Biochemist: The target is the lysozyme inhibitor LprI-like N-terminal domain-containing protein from an unclassified Sphingomonas: MLIAGGLGSAPVAAGAQQDVTTGFSRAYQACIIYGETHNTIAIPQSECDARELRAQDARLNTAYKAVVARLSPARKADLRTDERNWILARDHKCAKLPDPDLTTECKINETIKRTAYLRRYK

The starting antibody Fv, numbered sequentially along each chain, is: VH: QVHLVQSGAEVKKPGASVKVSCKASGYTFLMYVIHWVRQAPGQRLEWMGWISIQFGRTRYSQKFQDRVTITRDTSASTAYMELSSLRSEDTAVYYCALVDLDSEDFSFDIWGQGTMVTVSS VL: DIVMTQSPDSLAVSLGERATINCKSSQNLFSKNYGENYLAWYQQKPGQPPKLLFYWASTRESGVPDRFSGSGSGTDFTLTISSLQAEDVAVYYCHQSLQTPRTFGGGTKVEIK

Structure prediction before any mutation:
Amino acid sequence: MLIAGGLGSAPVAAGAQQDVTTGFSRAYQACIIYGETHNTIAIPQSECDARELRAQDARLNTAYKAVVARLSPARKADLRTDERNWILARDHKCAKLPDPDLTTECKINETIKRTAYLRRYK
Amino acid sequence: QVHLVQSGAEVKKPGASVKVSCKASGYTFLMYVIHWVRQAPGQRLEWMGWISIQFGRTRYSQKFQDRVTITRDTSASTAYMELSSLRSEDTAVYYCALVDLDSEDFSFDIWGQGTMVTVSS
Amino acid sequence: DIVMTQSPDSLAVSLGERATINCKSSQNLFSKNYGENYLAWYQQKPGQPPKLLFYWASTRESGVPDRFSGSGSGTDFTLTISSLQAEDVAVYYCHQSLQTPRTFGGGTKVEIK
Repeated sequence: MLIAGGLGSAPVAAGAQQDVTTGFSRAYQACIIYGETHNTIAIPQSECDARELRAQDARLNTAYKAVVARLSPARKADLRTDERNWILARDHKCAKLPDPDLTTECKINETIKRTAYLRRYK
Repeated sequence: QVHLVQSGAEVKKPGASVKVSCKASGYTFLMYVIHWVRQAPGQRLEWMGWISIQFGRTRYSQKFQDRVTITRDTSASTAYMELSSLRSEDTAVYYCALVDLDSEDFSFDIWGQGTMVTVSS
Repeated sequence: DIVMTQSPDSLAVSLGERATINCKSSQNLFSKNYGENYLAWYQQKPGQPPKLLFYWASTRESGVPDRFSGSGSGTDFTLTISSLQAEDVAVYYCHQSLQTPRTFGGGTKVEIK
């Protein structure tokens, strides 16, 4: 957690574009590594992915609410529409991938990117 | 810009294994997979499988699934292809290629330089 | 598996003349989801990896000279070099990216007559 002021954006520099894995939850990293090394007791990677998408959706919603809280009523309405349209576009894009195993992973990636966008929203 | 750099040429005996590396650089916040494709001398390109380095998910060609293992090291942005129980027919140049899933054309626009693997007695 | 068949296997063309390479797929390559044909063309020179020329059958990759063109749809596709240059000597491959396993044509070797 980046609690100290001024350090939250500098160490990983938003302008330098970071690997999507810096946006993964600690639980996801543990889940997919555990599944790779402990197949007989591991949960399937599809379940790791589903849990992570739920976590990333929650992070997105938190970022969205923080932006909405500081916008005028007109801008709030505009962002709500944009966010709904973005969710539909994400889901549509990711459903079209040639391998359905990539659908949830596509959604995780897009959601991390959208959360970063909202955190820099003016 | 994205670059793929592969490990060097290998000479192996039948029955051995080979592990080829493919390091991706210049790539961040993009959804992509690394494909492995080989080309025996004078033959067409042959798809072997792919891996998502960021997520670790793999898909294998049915032809190779019993002998190929594709892995990754996320911290090094590197994919590995290991082919076991080598035969002379496995003599080929092994390529990695990157597919940017955001482009939606799914073509191989970025290739590694290739790794020659020679299997001989 | 989608079988990709190229013709001819080799082609000798005089400098400045037209070269035509055909590719036929065993299945329709049109994706209803994207409204595009998932056929790509590659150029490969000795000792080099393939280089992408076209995707979606007819969409030119950045940096590909305008003498190259891709056309066709469904199961029949064509790569044309309108005026062959010395640097165009290579083997050309078609490739389907519609479904797994990804499959390639047998190649067409283009040479100067």

Structural biologist: Every structure and binding effect here is computed, not measured.

Biochemist: VH Val33 grazes target Leu102, and VL Tyr34 rests on target Lys96. What's the verdict on VH V33L with VL Y34N?

Structural biologist: Favourable: predicted binding improves greatly, and both mutations are kept. Leu33 packs against Leu102, while Asn34 makes no lasting contact. The longer hydrophobic side chain probably fills a gap, though neither mutation is tested alone.

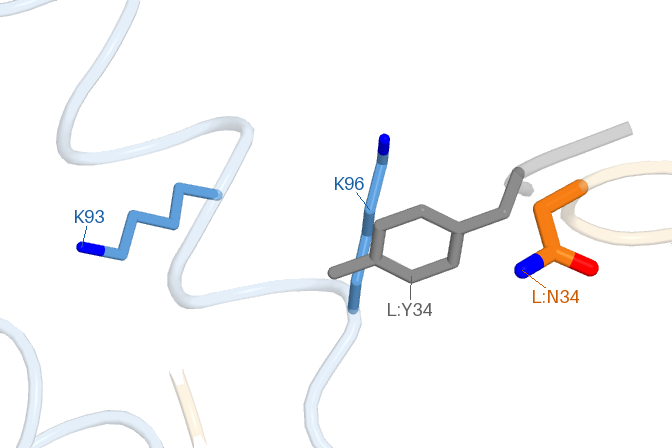
VL Y34N near target Lys93 and Lys96, with the old side chain gray, the new one orange and target residues blue. Each close-up shows one of several predicted models, with close polar atoms joined by dashes; some don't hold up in repeat predictions, and the text doesn't count them.

Biochemist: VH Phe29 touches target Asp19, Val20 and Lys113; Phe55 nestles among target Phe24, Tyr28, Glu105 and Ile108; Arg57 pairs with target Asp49, Asp101 and Glu105. What is the net effect of VH F29W, F55M and R57K?

Structural biologist: A large predicted loss. No reliable binding arrangement emerges, perhaps because three contact points change at once.

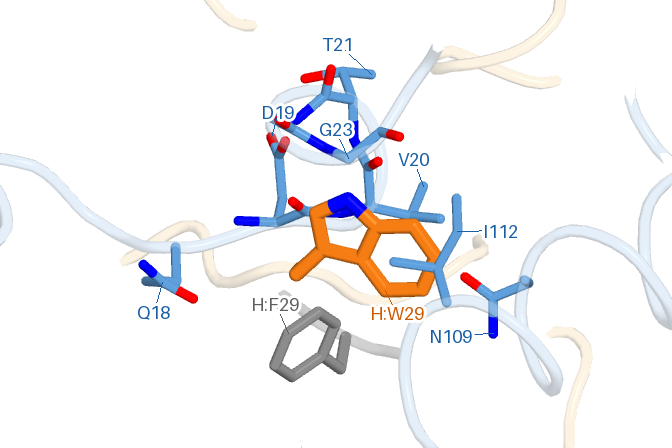
VH F29W, overlaid on the earlier pose, near target Asp19, Val20 and Asn109.

Biochemist: Neither VH Asp105 nor VL Glu36 holds onto the target. How do VH D105N and VL E36K affect the favourability of binding?

Structural biologist: It is predicted to drop sharply, leaving no convincing pose. Direct contacts don't explain this; the shift toward positive charge might matter.

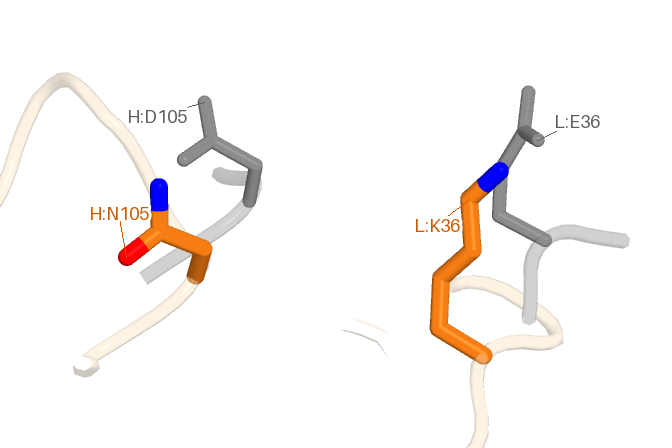
VH D105N and VL E36K, with no target residue close enough to draw.

Biochemist: VH Arg57 still has its salt bridges, while VH Leu30 and VL Asn33 lack stable contacts. Is the binder worse after VH L30T, VH R57T and VL N33A?

Structural biologist: No, it is predicted to bind better, and becomes the best design so far. Thr57 hydrogen-bonds to target Glu105, VH Leu101 gains packing on target Leu102, and Thr30 and Ala33 stay unengaged. The salt bridges appear dispensable, and a compact polar residue may fit more easily.

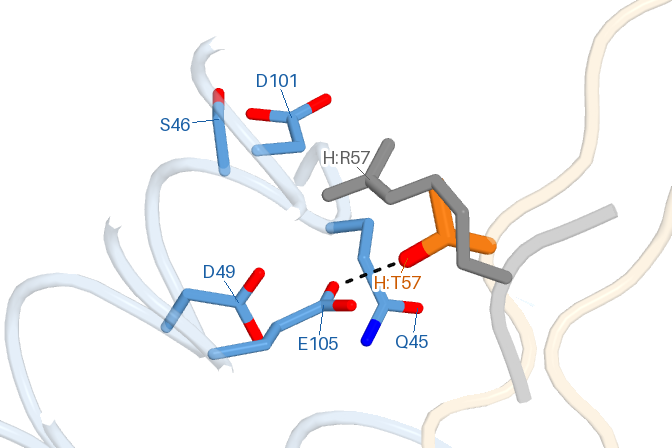
VH R57T beside target Asp49, Asp101 and Glu105.

Biochemist: VH Leu33 contacts target Leu102, and Phe106 covers target Leu97 and Pro98. What should we expect from VH L33F with F106D?

Structural biologist: Binding is likely much impaired. Phe33 still meets Leu102, but Asp106 only brushes Pro98, and VH Glu104 loses its salt bridge to target Lys96. A carboxylate is probably a poor cover for that nonpolar patch.

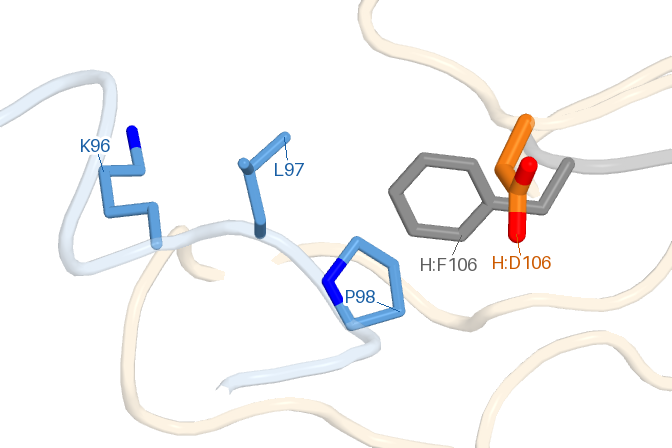
VH F106D by target Lys96, Leu97 and Pro98.

Biochemist: VH Phe29 now lies along target Gln17, Gln18 and Asp19, Leu33 meets target Leu102, and Thr57 bonds to target Glu105. Do VH F29L, L33F and T57H hurt or help?

Structural biologist: They hurt badly in the prediction, and the complex becomes uncertain. Larger residues at 33 and 57 may crowd the interface.

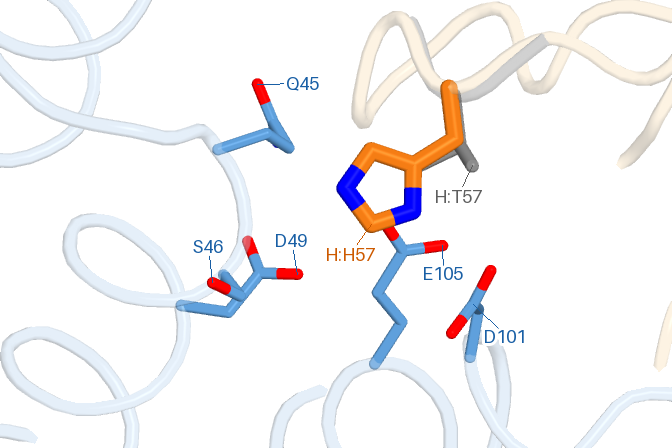
VH T57H near target Gln45, Asp49 and Glu105.

Biochemist: VH Phe29 lies along that same stretch, VH Phe55 occupies the pocket by target Phe24 and Tyr28, and VL Leu98 has no regular partner. Your verdict on VH F29L, VH F55R and VL L98M?

Structural biologist: Unfavourable, with far weaker predicted binding and no dependable pose. Despite nearby acids, arginine may be a poor substitute for a ring in this largely hydrophobic pocket.

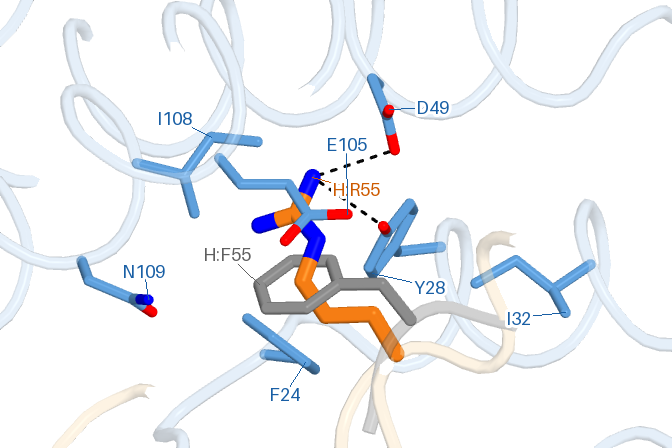
VH F55R among target Phe24, Tyr28, Glu105 and Ile108.

Biochemist: VH Ser52 makes no firm contact, Phe55 fills its pocket, and Thr57 bonds to target Glu105. What is the net effect of VH S52E, F55K and T57S?

Structural biologist: A heavy computed loss, without a settled pose. Lys55 would bring charge into the pocket, and Glu52 could repel Glu105; either might be responsible.

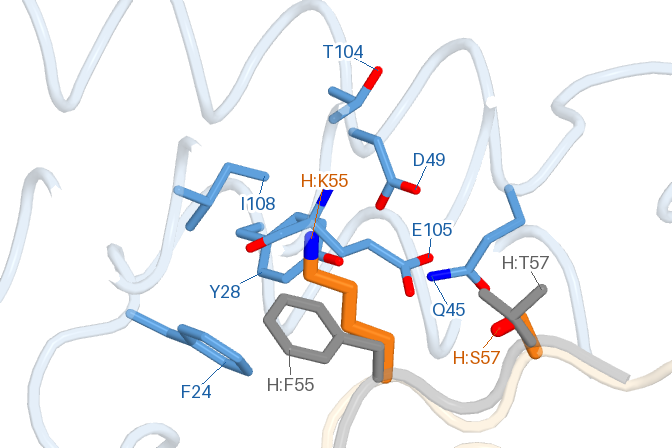
VH F55K and T57S, overlaid on the earlier pose, near target Phe24, Tyr28 and Glu105.

Biochemist: VH Tyr27 skims target Gln17, Phe29 lies on target Gln17 to Asp19, and Phe106 covers target Leu97 and Pro98. How does binding respond to VH Y27H, F29Y and F106L?

Structural biologist: It is predicted to be about the same, so the best design so far stands. His27 and Tyr29 make no persistent contact, while Leu106 keeps Pro98. This suggests that the contacts at 27 and 29 matter little, and that another hydrophobic residue can serve at 106.

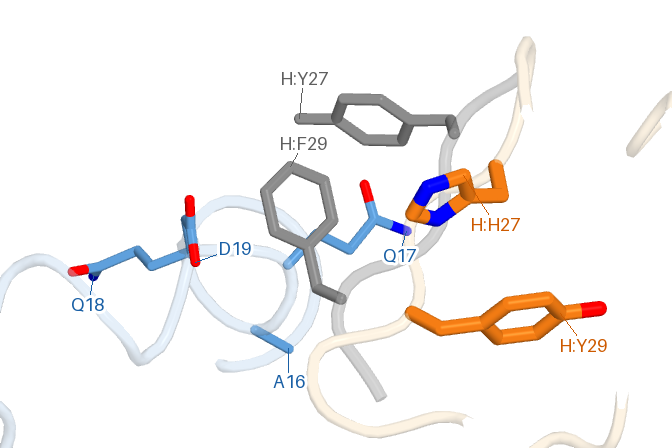
VH F29Y and Y27H beside target Gln17, Gln18 and Asp19.

Biochemist: VH Phe55 sits in its pocket, VH Leu101 touches target Leu97 and Leu102, and VL Leu98 is unengaged. Is the binder worse with VH F55Y, VH L101W and VL L98I?

Structural biologist: Yes, far worse by prediction, with no trustworthy pose. The added hydroxyl or the bulky indole may not fit.

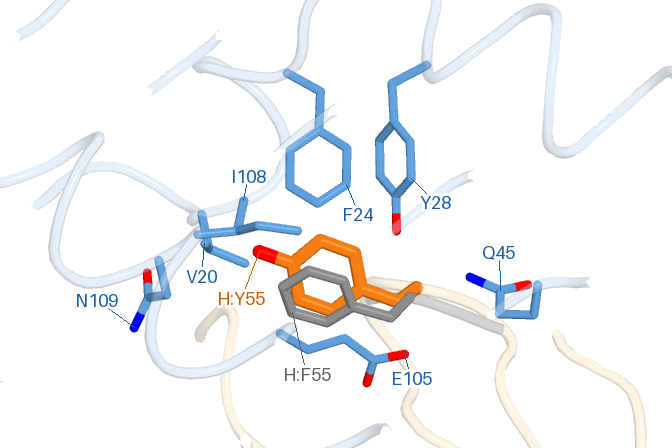
VH F55Y, overlaid on the earlier pose, among target Phe24, Tyr28 and Ile108.

Biochemist: VH Ser52 lacks a partner, Asp102 pairs with target Lys93 near the like-charged target Glu110, and Phe106 covers target Leu97 and Pro98. What is expected of VH S52M, D102E and F106S?

Structural biologist: Binding is likely far weaker. The binder shifts, Met52 meets target Leu102, and Glu102 pairs with target Lys93 and Lys113, but Ser106 loses hold. Uncovering the nonpolar patch may outweigh those gains.

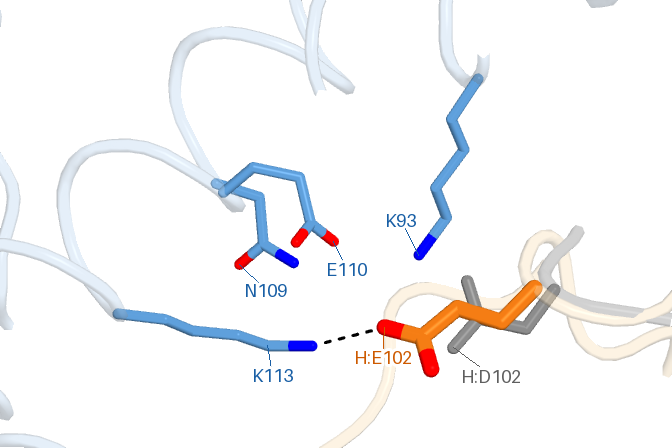
VH D102E near target Lys93, Glu110 and Lys113.

Biochemist: VH Phe29 touches target Gln17 to Asp19, and Thr57 bonds to target Glu105. Do VH F29L and T57Y hurt or help?

Structural biologist: They are predicted to hurt considerably. Leu29 disengages, while Tyr57 packs against target Gln45 and Asp101, trading the Glu105 hydrogen bond for one to Asp101. Since losing contact at 29 seems tolerable, I suspect Tyr57 more.

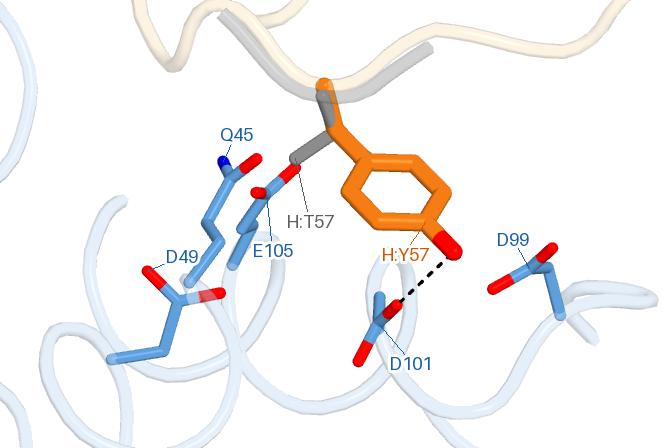
VH T57Y beside target Gln45, Asp101 and Glu105.

Biochemist: VH Phe55 fills the pocket, Asp102 pairs with target Lys93, and Phe106 covers target Leu97 and Pro98. What's the verdict on VH F55R, D102Q and F106Y?

Structural biologist: Strongly unfavourable for predicted binding, with no credible pose. Arginine again replaces the pocket's ring, and neutral glutamine cannot form the salt bridge, so both are plausible causes.

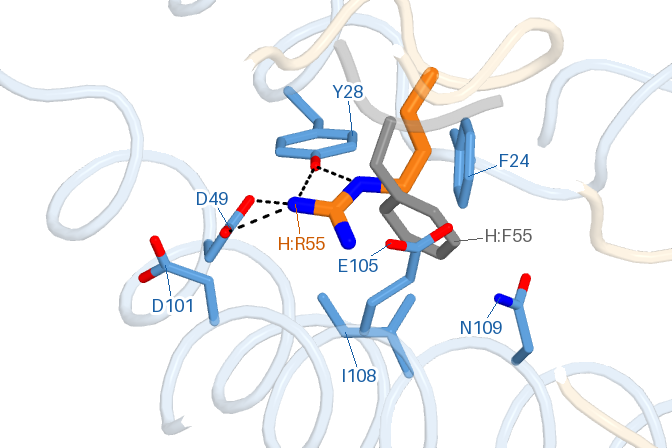
VH F55R near target Phe24, Tyr28 and Asp49.

Biochemist: VH Met31 packs against target Glu105, Cys106 and Asn109, and Thr57 bonds to Glu105. What is the net effect of VH M31P with T57R?

Structural biologist: A steep predicted loss, and the binder's placement is unclear. Earlier designs accommodate Arg57, so I lean toward proline, which would remove methionine's reach and could distort the loop.

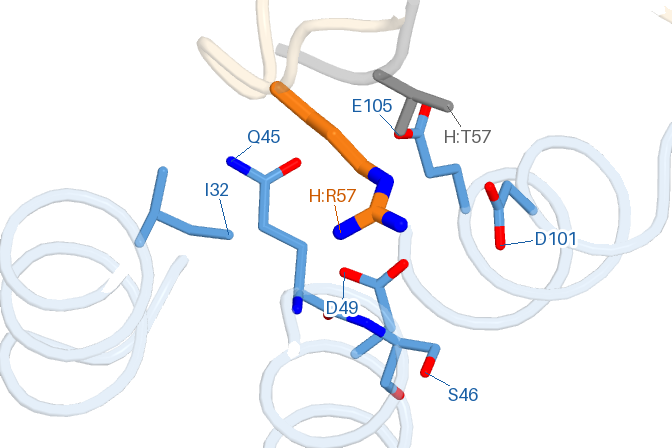
VH T57R near target Asp49, Asp101 and Glu105.

Biochemist: VH Ser52 has no steady partner, Gly56 grazes target Gln45, and Asp102 pairs with target Lys93. How do VH S52N, G56N and D102E affect the favourability of binding?

Structural biologist: It goes up in the prediction, making this the best design so far. Asn52 hydrogen-bonds to target Glu105 and Asn56 to target Gln29, while Glu102 keeps the salt bridge. The backbone of VH Phe55 switches its hydrogen bond from Gln45 to Gln29, and VH Arg72 loses its pairing with target Glu36. The new amides plausibly help by satisfying polar groups around the pocket, though their effects aren't isolated.

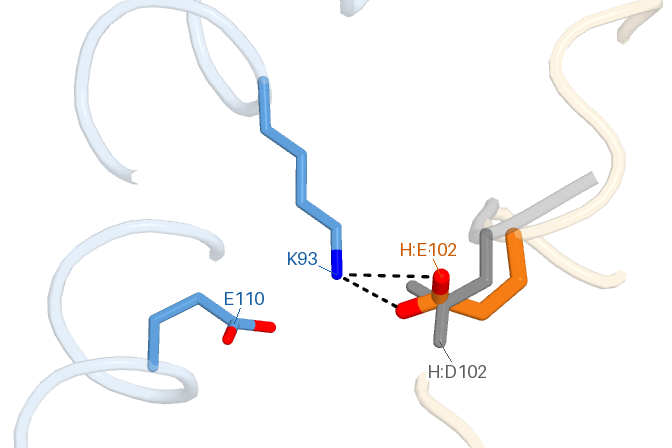
VH D102E with target Lys93 and Glu110.

Biochemist: VH Leu33 contacts target Leu102, Gln54 touches target Thr21, and Phe55 holds the pocket. Is the binder worse after VH L33Y, Q54P and F55M?

Structural biologist: Yes, it is predicted to bind much worse. Tyr33 adds a hydrogen bond to target Glu105, Pro54 meets target Phe24, and Met55 keeps most pocket contacts. But the binder shifts, breaking the salt bridges from VH Arg59 to target Asp99 and VH Glu104 to target Lys96, although others form. The altered fit may cost more than the new contacts repay.

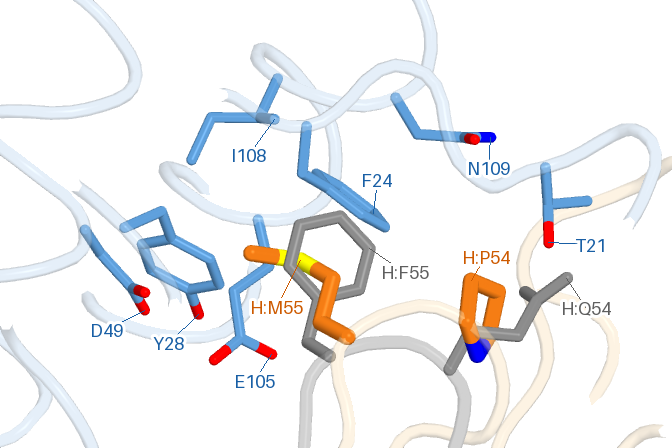
VH F55M and Q54P near target Thr21, Phe24 and Tyr28.

Biochemist: Which design is best overall?

Structural biologist: The one carrying VH L30T, V33L, S52N, G56N, R57T and D102E with VL N33A and Y34N. It has a confidently modelled interface and far better predicted binding than the start: VH: QVHLVQSGAEVKKPGASVKVSCKASGYTFTMYLIHWVRQAPGQRLEWMGWINIQFNTTRYSQKFQDRVTITRDTSASTAYMELSSLRSEDTAVYYCALVDLESEDFSFDIWGQGTMVTVSS VL: DIVMTQSPDSLAVSLGERATINCKSSQNLFSKANGENYLAWYQQKPGQPPKLLFYWASTRESGVPDRFSGSGSGTDFTLTISSLQAEDVAVYYCHQSLQTPRTFGGGTKVEIK

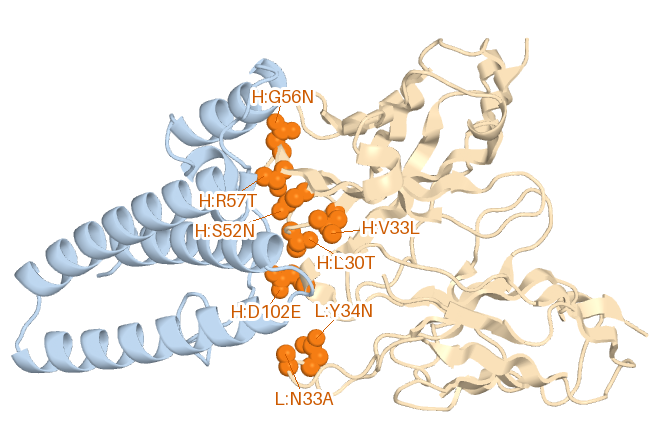
The final complex, with the target pale blue, the binder pale orange and changed side chains as orange spheres.

Biochemist: So what does this target want from a binder?

Structural biologist: The predictions favour a hydrophobic core: VH Phe55 against target Phe24, Tyr28 and Ile108; VH Met31 against target Glu105, Cys106 and Asn109; VH Leu33 and Trp50 on target Leu102; and VH Leu101 and a nonpolar residue at 106 over the target's Leu97 and Pro98 patch.

Around that core, they favour compact hydrogen-bonding residues, with VH Asn52 and Thr57 facing target Glu105 and VH Asn56 facing target Gln29. Complementary charges complete the interface, as VH Arg59, Glu102 and Glu104 pair with target Asp99, Lys93 and Lys96, respectively.

They argue against replacing VH Phe55, putting aromatic rings at VH 33 or 57, using small polar or charged residues at VH 106, and adding prolines to the contact loops. These mutations always come in combination, so each individual warning remains an inference.